Editing a minibinder against a Halobacterium FMN-binding domain protein

The target was an FMN-binding domain protein from Halobacterium.

Target sequence: MSSDAPDDQPPADAGVRMTTTQVVAYLRRAGDGVLSLAGAPPLSVPMSFGVTDGPRLVFQCLFGPDSEKATRLSETDSASLVCYDRASPDDWASVVVTGEMAAVEHDAERQAAFAEHADTVSMNVFEEAAAELSVQWYELTPDSMSGRAGGHWTPPTTDDNG

Starting binder sequence: MKEKYEIKRIEDDEDKLRVEIESESGLEIEAIFDRKEETLTVIGKRNGKEYEVRFRLDRSLYESIVEMIENGLPEALANLAFNLLSYQIADQLY

Here is the predicted structure of the unmutated complex.
Amino acid sequence: MSSDAPDDQPPADAGVRMTTTQVVAYLRRAGDGVLSLAGAPPLSVPMSFGVTDGPRLVFQCLFGPDSEKATRLSETDSASLVCYDRASPDDWASVVVTGEMAAVEHDAERQAAFAEHADTVSMNVFEEAAAELSVQWYELTPDSMSGRAGGHWTPPTTDDNG
Amino acid sequence: MKEKYEIKRIEDDEDKLRVEIESESGLEIEAIFDRKEETLTVIGKRNGKEYEVRFRLDRSLYESIVEMIENGLPEALANLAFNLLSYQIADQLY
Repeated sequence: MSSDAPDDQPPADAGVRMTTTQVVAYLRRAGDGVLSLAGAPPLSVPMSFGVTDGPRLVFQCLFGPDSEKATRLSETDSASLVCYDRASPDDWASVVVTGEMAAVEHDAERQAAFAEHADTVSMNVFEEAAAELSVQWYELTPDSMSGRAGGHWTPPTTDDNG
Repeated sequence: MKEKYEIKRIEDDEDKLRVEIESESGLEIEAIFDRKEETLTVIGKRNGKEYEVRFRLDRSLYESIVEMIENGLPEALANLAFNLLSYQIADQLY
């Protein structure tokens, strides 16, 4: 008789809070999101990321000569990251991470975390003339993480490490 | 979802380490680590088009690559090259 609930509107809190374990698992499955860097106005940039133990989010940042992203990262460490998906009105999830970005050294563990969890797409950016880019690795250290999901959302399982 | 790849060839000649990989979607990648110039050049080929990117290496990244190679992990260079070439929509905004 669950379908005979009396109201036709979604409740004011139309989602379920994720546990911290579910948030981390979601981030590892997602591997990309929108990184927002503080400023006036804020700068929002789609980014792939990996997830280390801790958790911390690692980013392989590529910079060209006049990178707006590089400039903003030099001016502030305050950032947030949003990941979300929506298959239907009741099957959705979103995670918000806030924290601080810091440049970090490249090492094998960070590279492995990025390679395992970052969602990658085919790169068309290099189809033109040869380019010279620089690479700087960054970590977002979370101050907070929160997640919500619709009632039909299926959390990641332990067998899904991607 | 993480796309898989296969290492096709590794050649190391005192000055350069070359790694060739092919992704399961048919992206062909050659990574060339030049010890003298301290550069990583990544060359990708897809659908008959070829593109090349040269990455300048700061000291930390150069030393990390050298360490991976000296520890017998040249496949880590393949992984780095694949990630550098295959992604990041955001880096198209630089």

All structures and binding effects described here were inferred by computation, and none was observed experimentally.

The first mutant carried A90K in the binder's second helix, where alanine rested against target P46. Predicted binding was essentially unchanged, so the starting design remained the incumbent, the best so far and the parent of the next mutant. The lysine only grazed target V45 and P46 and found no partner for its charge.

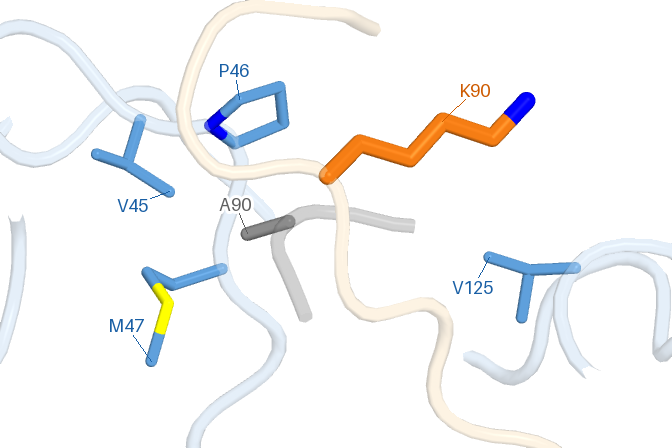
A90K near target V45, P46 and M47, with the old side chain gray, the new one orange and target residues blue. These views use one predicted model apiece and draw its polar contacts as dashes; a bond that most other predictions lack is treated as absent in the text.

Q92R, on the same helix, replaced a glutamine that had no consistent contact with the target. The mutant performed on a par with the incumbent in silico and was set aside. Arginine made no lasting contact either, which probably left its charge with little to contribute.

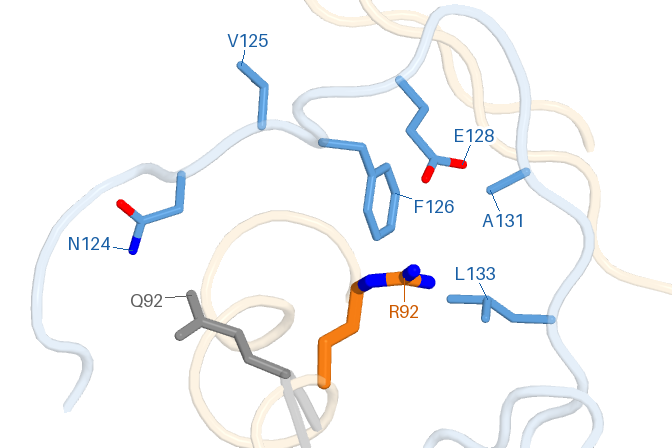
Q92R with target V125, F126, E128 and L133.

R54I fell on the binder's fifth strand, where the arginine's backbone was hydrogen-bonded to the backbone of target A131 and L133. Predicted binding held level, and the incumbent stayed. Isoleucine kept those bonds, as might be expected when strands pair through their main chains. A few contacts gained elsewhere brought no clear benefit.

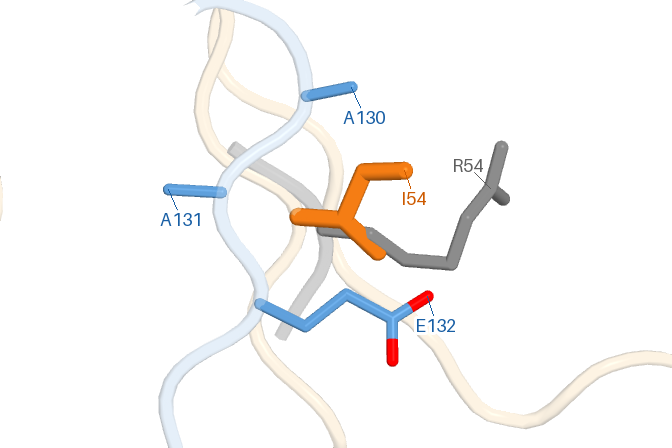
R54I beside target A130, A131 and E132.

R54L+S86W changed that strand position along with a second-helix serine that lightly brushed target residues T120 to M123. The mutant was predicted to bind about as well as the incumbent and was not kept. Leucine preserved the strand pairing and leaned against target E132, while tryptophan, for all its bulk, only skimmed the target loop.

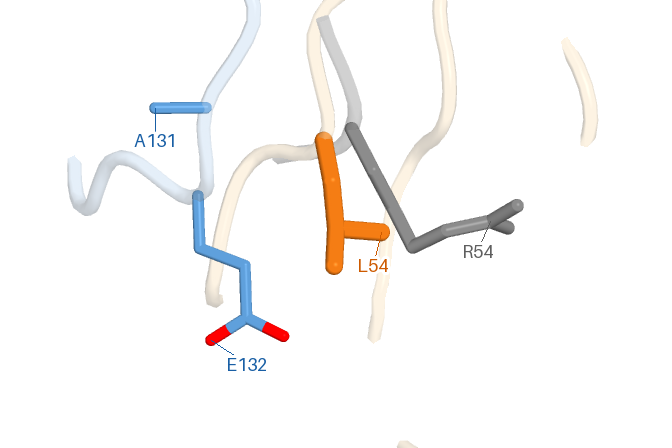
R54L beside target A131 and E132.

In K49I+Q88T+Q92I, the fifth-strand lysine had been in faint contact with target E127, Q88 had grazed target S48, Q60, L62 and F114, and Q92 had no regular partner. Predicted binding was much the same, leaving the incumbent in place. I49 made no stable contact, T88 hydrogen-bonded to the backbone of target P46, and I92 met target F126. New contacts alone were evidently no guarantee of a gain.

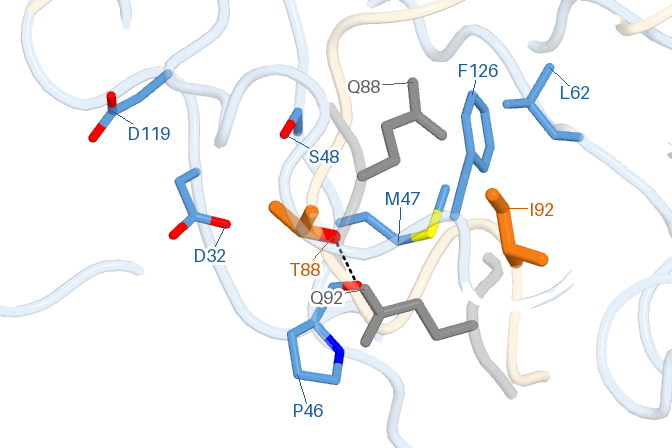
Q88T and Q92I with target P46, S48, L62 and F126.

L84W+Q88N altered neighboring turns of the second helix. The leucine had nestled against target Q60 and V135, and Q88 had only its glancing contacts. This mutant underperformed in silico and was dropped. It could not be placed reliably on the target, so its contacts were unknown. Tryptophan may have been too large for the leucine's space, though neither edit was tested alone.

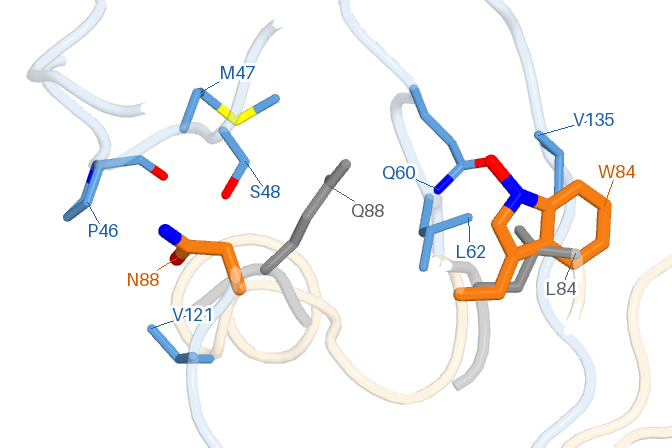
L84W and Q88N with target S48, Q60, L62 and V135.

K45R+S86M paired a fourth-strand lysine, which made no steady contact, with the serine at the edge of the target's T120 to M123 loop. Predicted binding improved, and the mutant became the incumbent. R45 still had no partner, M86 only brushed target T120 and M123, and binder A90 loosened its contact with target P46. The contacts did not explain the gain.

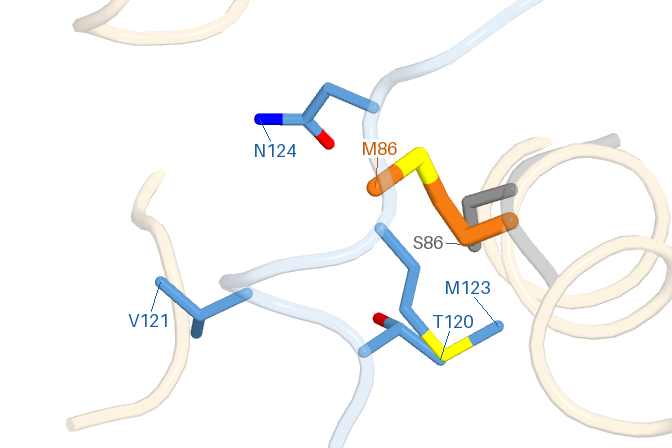
S86M beside target T120, V121, M123 and N124.

Next came D58N+A76Q+M86I. The aspartate, in a binder loop, had just reached target V135 and Q136, A76 in the second helix had no persistent contact, and M86 skimmed target T120 and M123. The mutant outperformed the incumbent in silico and replaced it. N58 hydrogen-bonded to the backbone of target V135, the backbone of Q76 bonded to target Q111, and I86 settled against target T120 and M123. Closer packing or the removal of a negative charge near an acidic target could have helped, but the credit could not be divided.

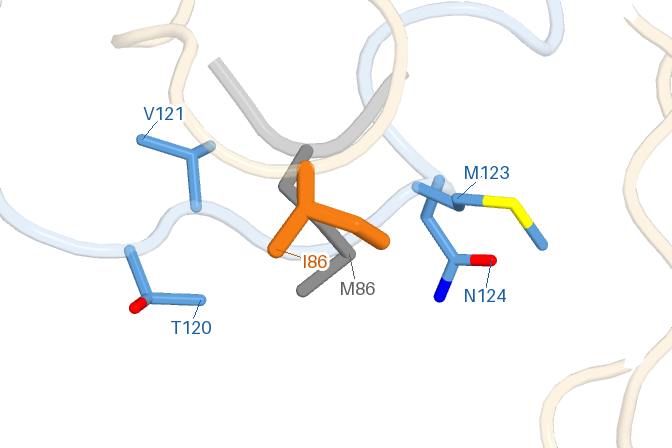
M86I beside target T120, V121, M123 and N124.

S64V+A90F changed a first-helix serine that lay against target H106 and hydrogen-bonded to it, plus an alanine in light contact with target P46, V121 and V125. Predicted binding was sharply reduced, and the mutant was discarded. No trustworthy pose emerged. Valine lacks the serine's hydroxyl and phenylalanine needs far more room than alanine, so either edit could have been responsible.

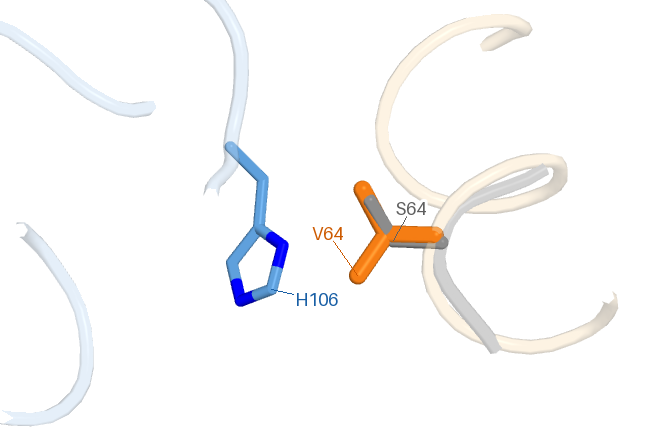
S64V beside target H106, with the mutant laid onto the earlier design's pose.

K2Q+S64A+L84D involved scattered sites. Near the binder's N-terminus, K2 had touched target E116 and hydrogen-bonded to the backbone of target A118, while S64 engaged target H106 and L84 sat against target Q60 and V135. The mutant was predicted to bind far worse and was rejected. Its position on the target was uncertain. Burying a charged aspartate in place of leucine would likely be costly, though the loss of the serine's hydroxyl or the lysine's charge may also have mattered.

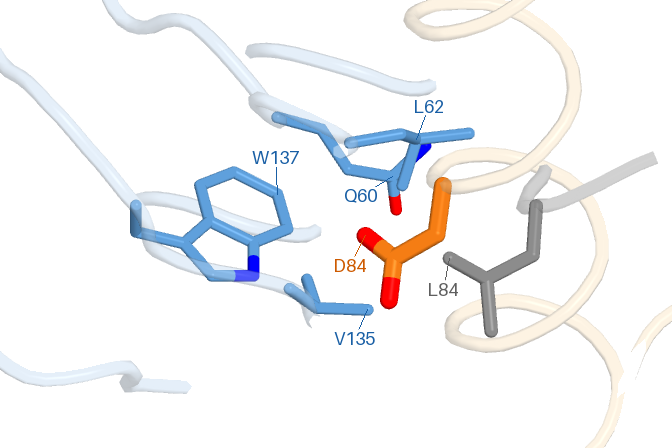
L84D among target Q60, L62, V135 and W137, with the mutant laid onto the earlier design's pose.

E52R reversed the charge of a fifth-strand residue that had no dependable target contact. The mutant was predicted to bind better and took over as incumbent. Arginine merely grazed target A131 and formed no salt bridge. Because the facing stretch of the target includes E127, E128 and E132, a more favorable long-range electrostatic balance was a plausible reason.

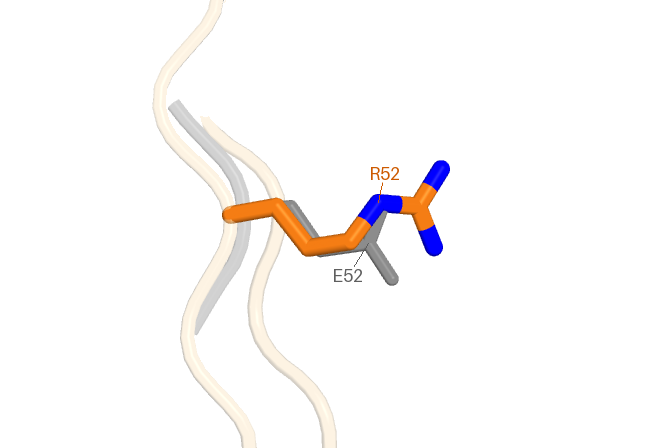
E52R, with no target residue close enough to be drawn.

Y51L+Y87Q replaced a tyrosine in the fifth strand and another in the second helix. Y51 had lain against target F126 and A129, while Y87 contacted target F114, D119 and T120 and made a backbone hydrogen bond to target S48. The mutant underperformed by a wide margin in silico, and the incumbent stood. The binder shifted, leaving L51 against target V125 and Q87 scarcely reaching target P46, and several other contacts disappeared. The rings had probably helped hold the pose.

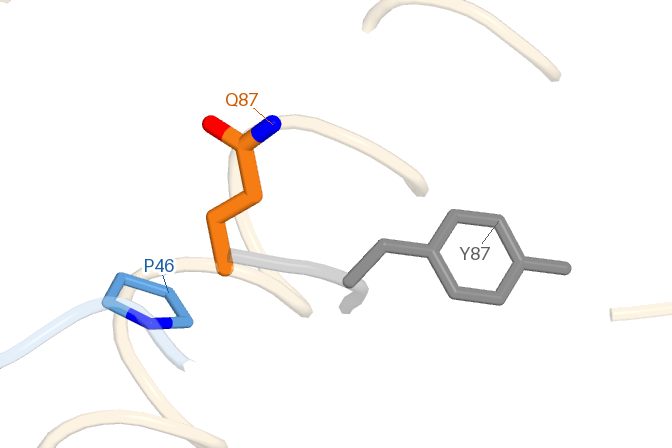
Y87Q near target P46, with the old binder laid onto the new pose.

Y87Q was then tried alone, on the same tyrosine beside target S48, F114, D119 and T120. Predicted binding was reduced, so the edit was not adopted. Glutamine rested against target L62 but reproduced none of the tyrosine's contacts. The drop was smaller than in the preceding mutant, suggesting that Y51L had done additional harm there.

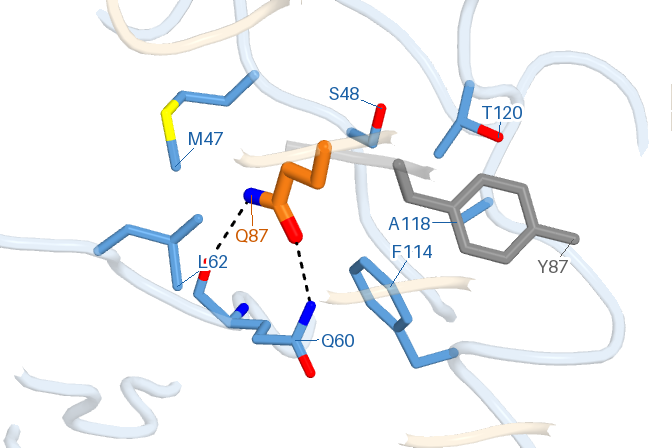
Y87Q with target S48, L62, F114 and T120.

In N58S+L85Y+Q92L, the loop asparagine had been hydrogen-bonded to target Q136, while in the second helix L85 adjoined target M123 and Q92 brushed target L62. The mutant was predicted to bind worse and was abandoned. S58 lost the hydrogen bond and Y85 made only slight contact with target M123. These losses may have outweighed the new contact between L92 and target L133.

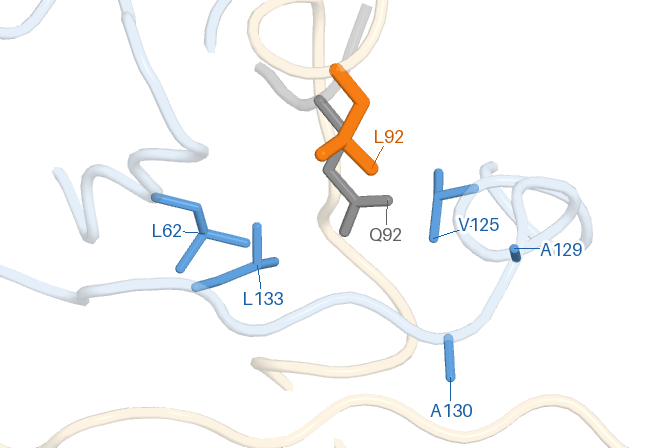
Q92L with target L62, V125 and L133.

Y87Q+Q88A combined the tyrosine edit with one next door. Y87 had its contacts with target S48, F114, D119 and T120, and Q88 now lay against target Q60 and L62, hydrogen-bonding to the backbone of the former. The mutant outperformed the incumbent in silico, and both edits were carried forward. The pose shifted, with Q87 against target L62, A88 lightly touching target L62 and L133, and binder L27 and R46 reaching target F126. Since Y87Q alone had been unfavorable on the same parent, Q88A made the difference in this pairing. Its small side chain may have let the helix reseat.

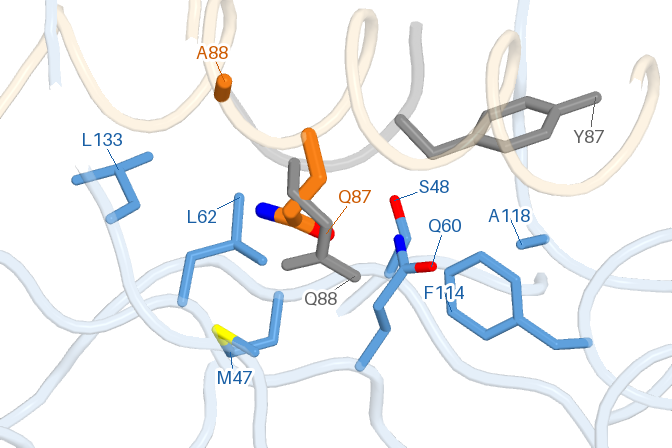
Y87Q and Q88A with target S48, Q60, L62, F114 and L133.

Y51L+S60Y+F82L changed the tyrosine against target F126 and A129, a first-helix serine that touched target E105 and hydrogen-bonded to the backbone of target H106, and a second-helix phenylalanine that skimmed target T120. Predicted binding fell steeply, and the incumbent was retained. No credible binding arrangement was found. The result fitted the earlier harm from Y51L, although a bulky tyrosine at position 60 or the change at 82 could have contributed.

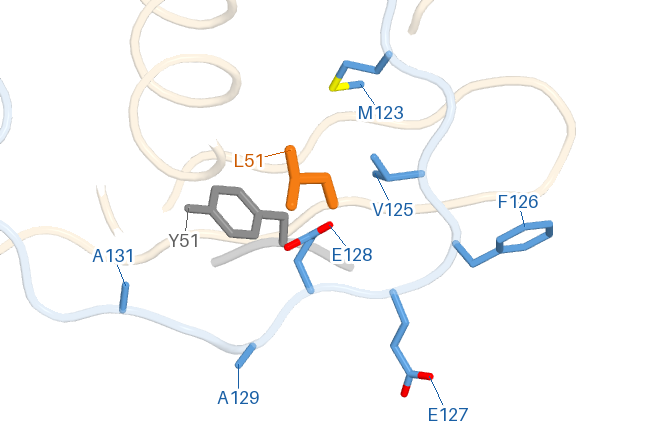
Y51L with target V125, F126, E127 and A129.

E50D+Q87E+Y94D placed acids at a strand residue paired by its backbone with target A129, the glutamine against target L62, and the terminal tyrosine against target P46. Predicted binding did not move appreciably, and the mutant was passed over. D50 kept the pairing but approached the like charge of target E128, E87 still touched target L62, and D94 lost contact. Binder D91 also lost its salt bridge with target K69. A new hydrogen bond from binder Q92 to the backbone of target E127 may have offset some of this.

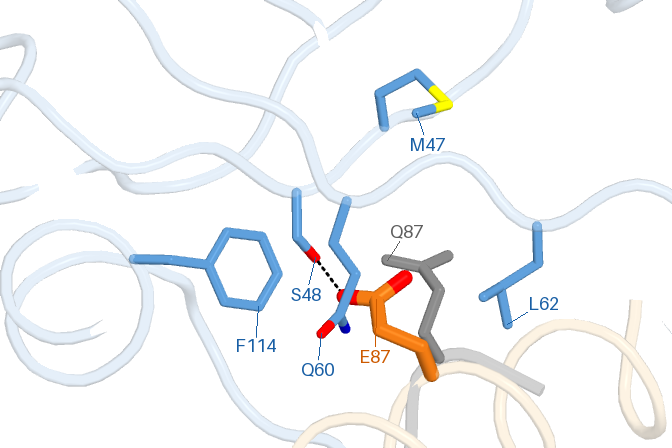
Q87E with target M47, S48, L62 and F114.

A90K was tried again, this time on an incumbent whose alanine had no sustained target contact. Predicted binding improved, and the mutant became the incumbent. The lysine now formed a salt bridge with target D32 and a hydrogen bond with target S48. The binder's N-terminus gained hydrogen bonds to target A118, T120 and S122, while contacts with target Q111 were lost. The edit had been neutral in the starting design, so the intervening changes had probably brought the lysine within reach of its partners.

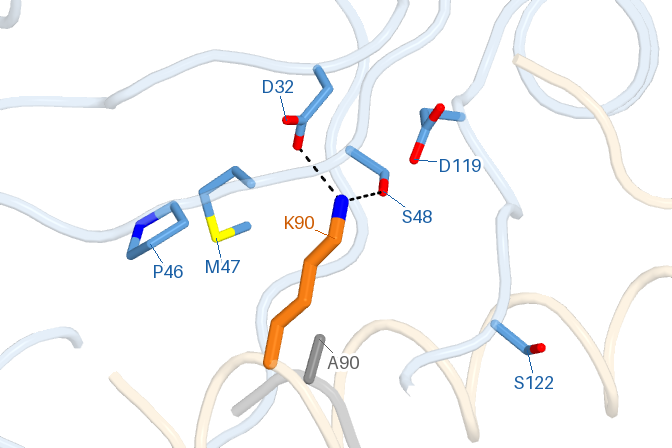
A90K with target D32, P46, M47 and S48.

That mutant was the best design overall. It carried K45R+E52R+D58N+A76Q+S86I+Y87Q+Q88A+A90K and was predicted to bind far better than the start, with a confidently modelled interface.

Final binder sequence: MKEKYEIKRIEDDEDKLRVEIESESGLEIEAIFDRKEETLTVIGRRNGKEYRVRFRLNRSLYESIVEMIENGLPEQLANLAFNLLIQAIKDQLY

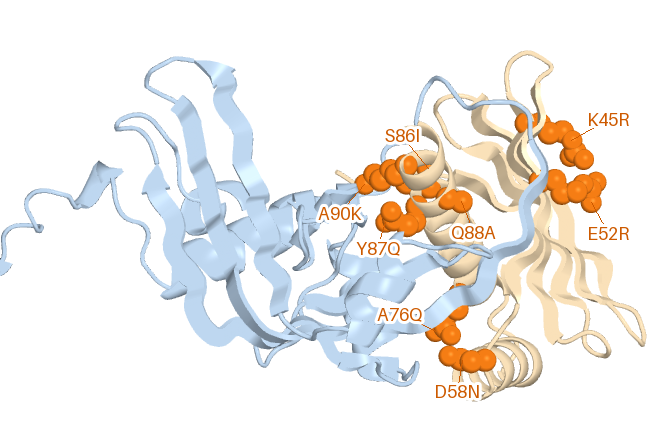
The whole final complex, with the target pale blue, the binder pale orange and side chains that differ from the start shown as orange spheres.

Against this target, the predictions favored a binder strand, residues 50 to 56, paired backbone to backbone with target A129 to V135. Along it, they favored an aromatic ring at 51 against target F126 and A129, and arginine over glutamate at 52. Position 54 tolerated isoleucine or leucine. The nonpolar binder residues V53, F55 and L61 covered target L133 and V135, and binder D91 paired with target K69, though none of these was edited.

On the second helix, the predictions favored leucine at 84 against target Q60 and V135, and the best design placed isoleucine at 86 beside the target's T120 to M123 loop. Glutamine at 87 was favored when accompanied by alanine at 88, and lysine at 90 once it could reach target D32 and S48. On the first helix, small hydroxyl-bearing side chains at 60 and 64 suited the modelled contacts with target E105 and H106.

The predictions argued against leucine at 51 and against Y87Q on its own. They also counseled caution with bulk or charge at 84, tyrosine at 60, phenylalanine at 90 and loss of the hydroxyl at 64, although those changes were only seen alongside other edits. Most broadly, they favored judging each side chain together with its neighbors, and revisiting a neutral edit after the pose has moved.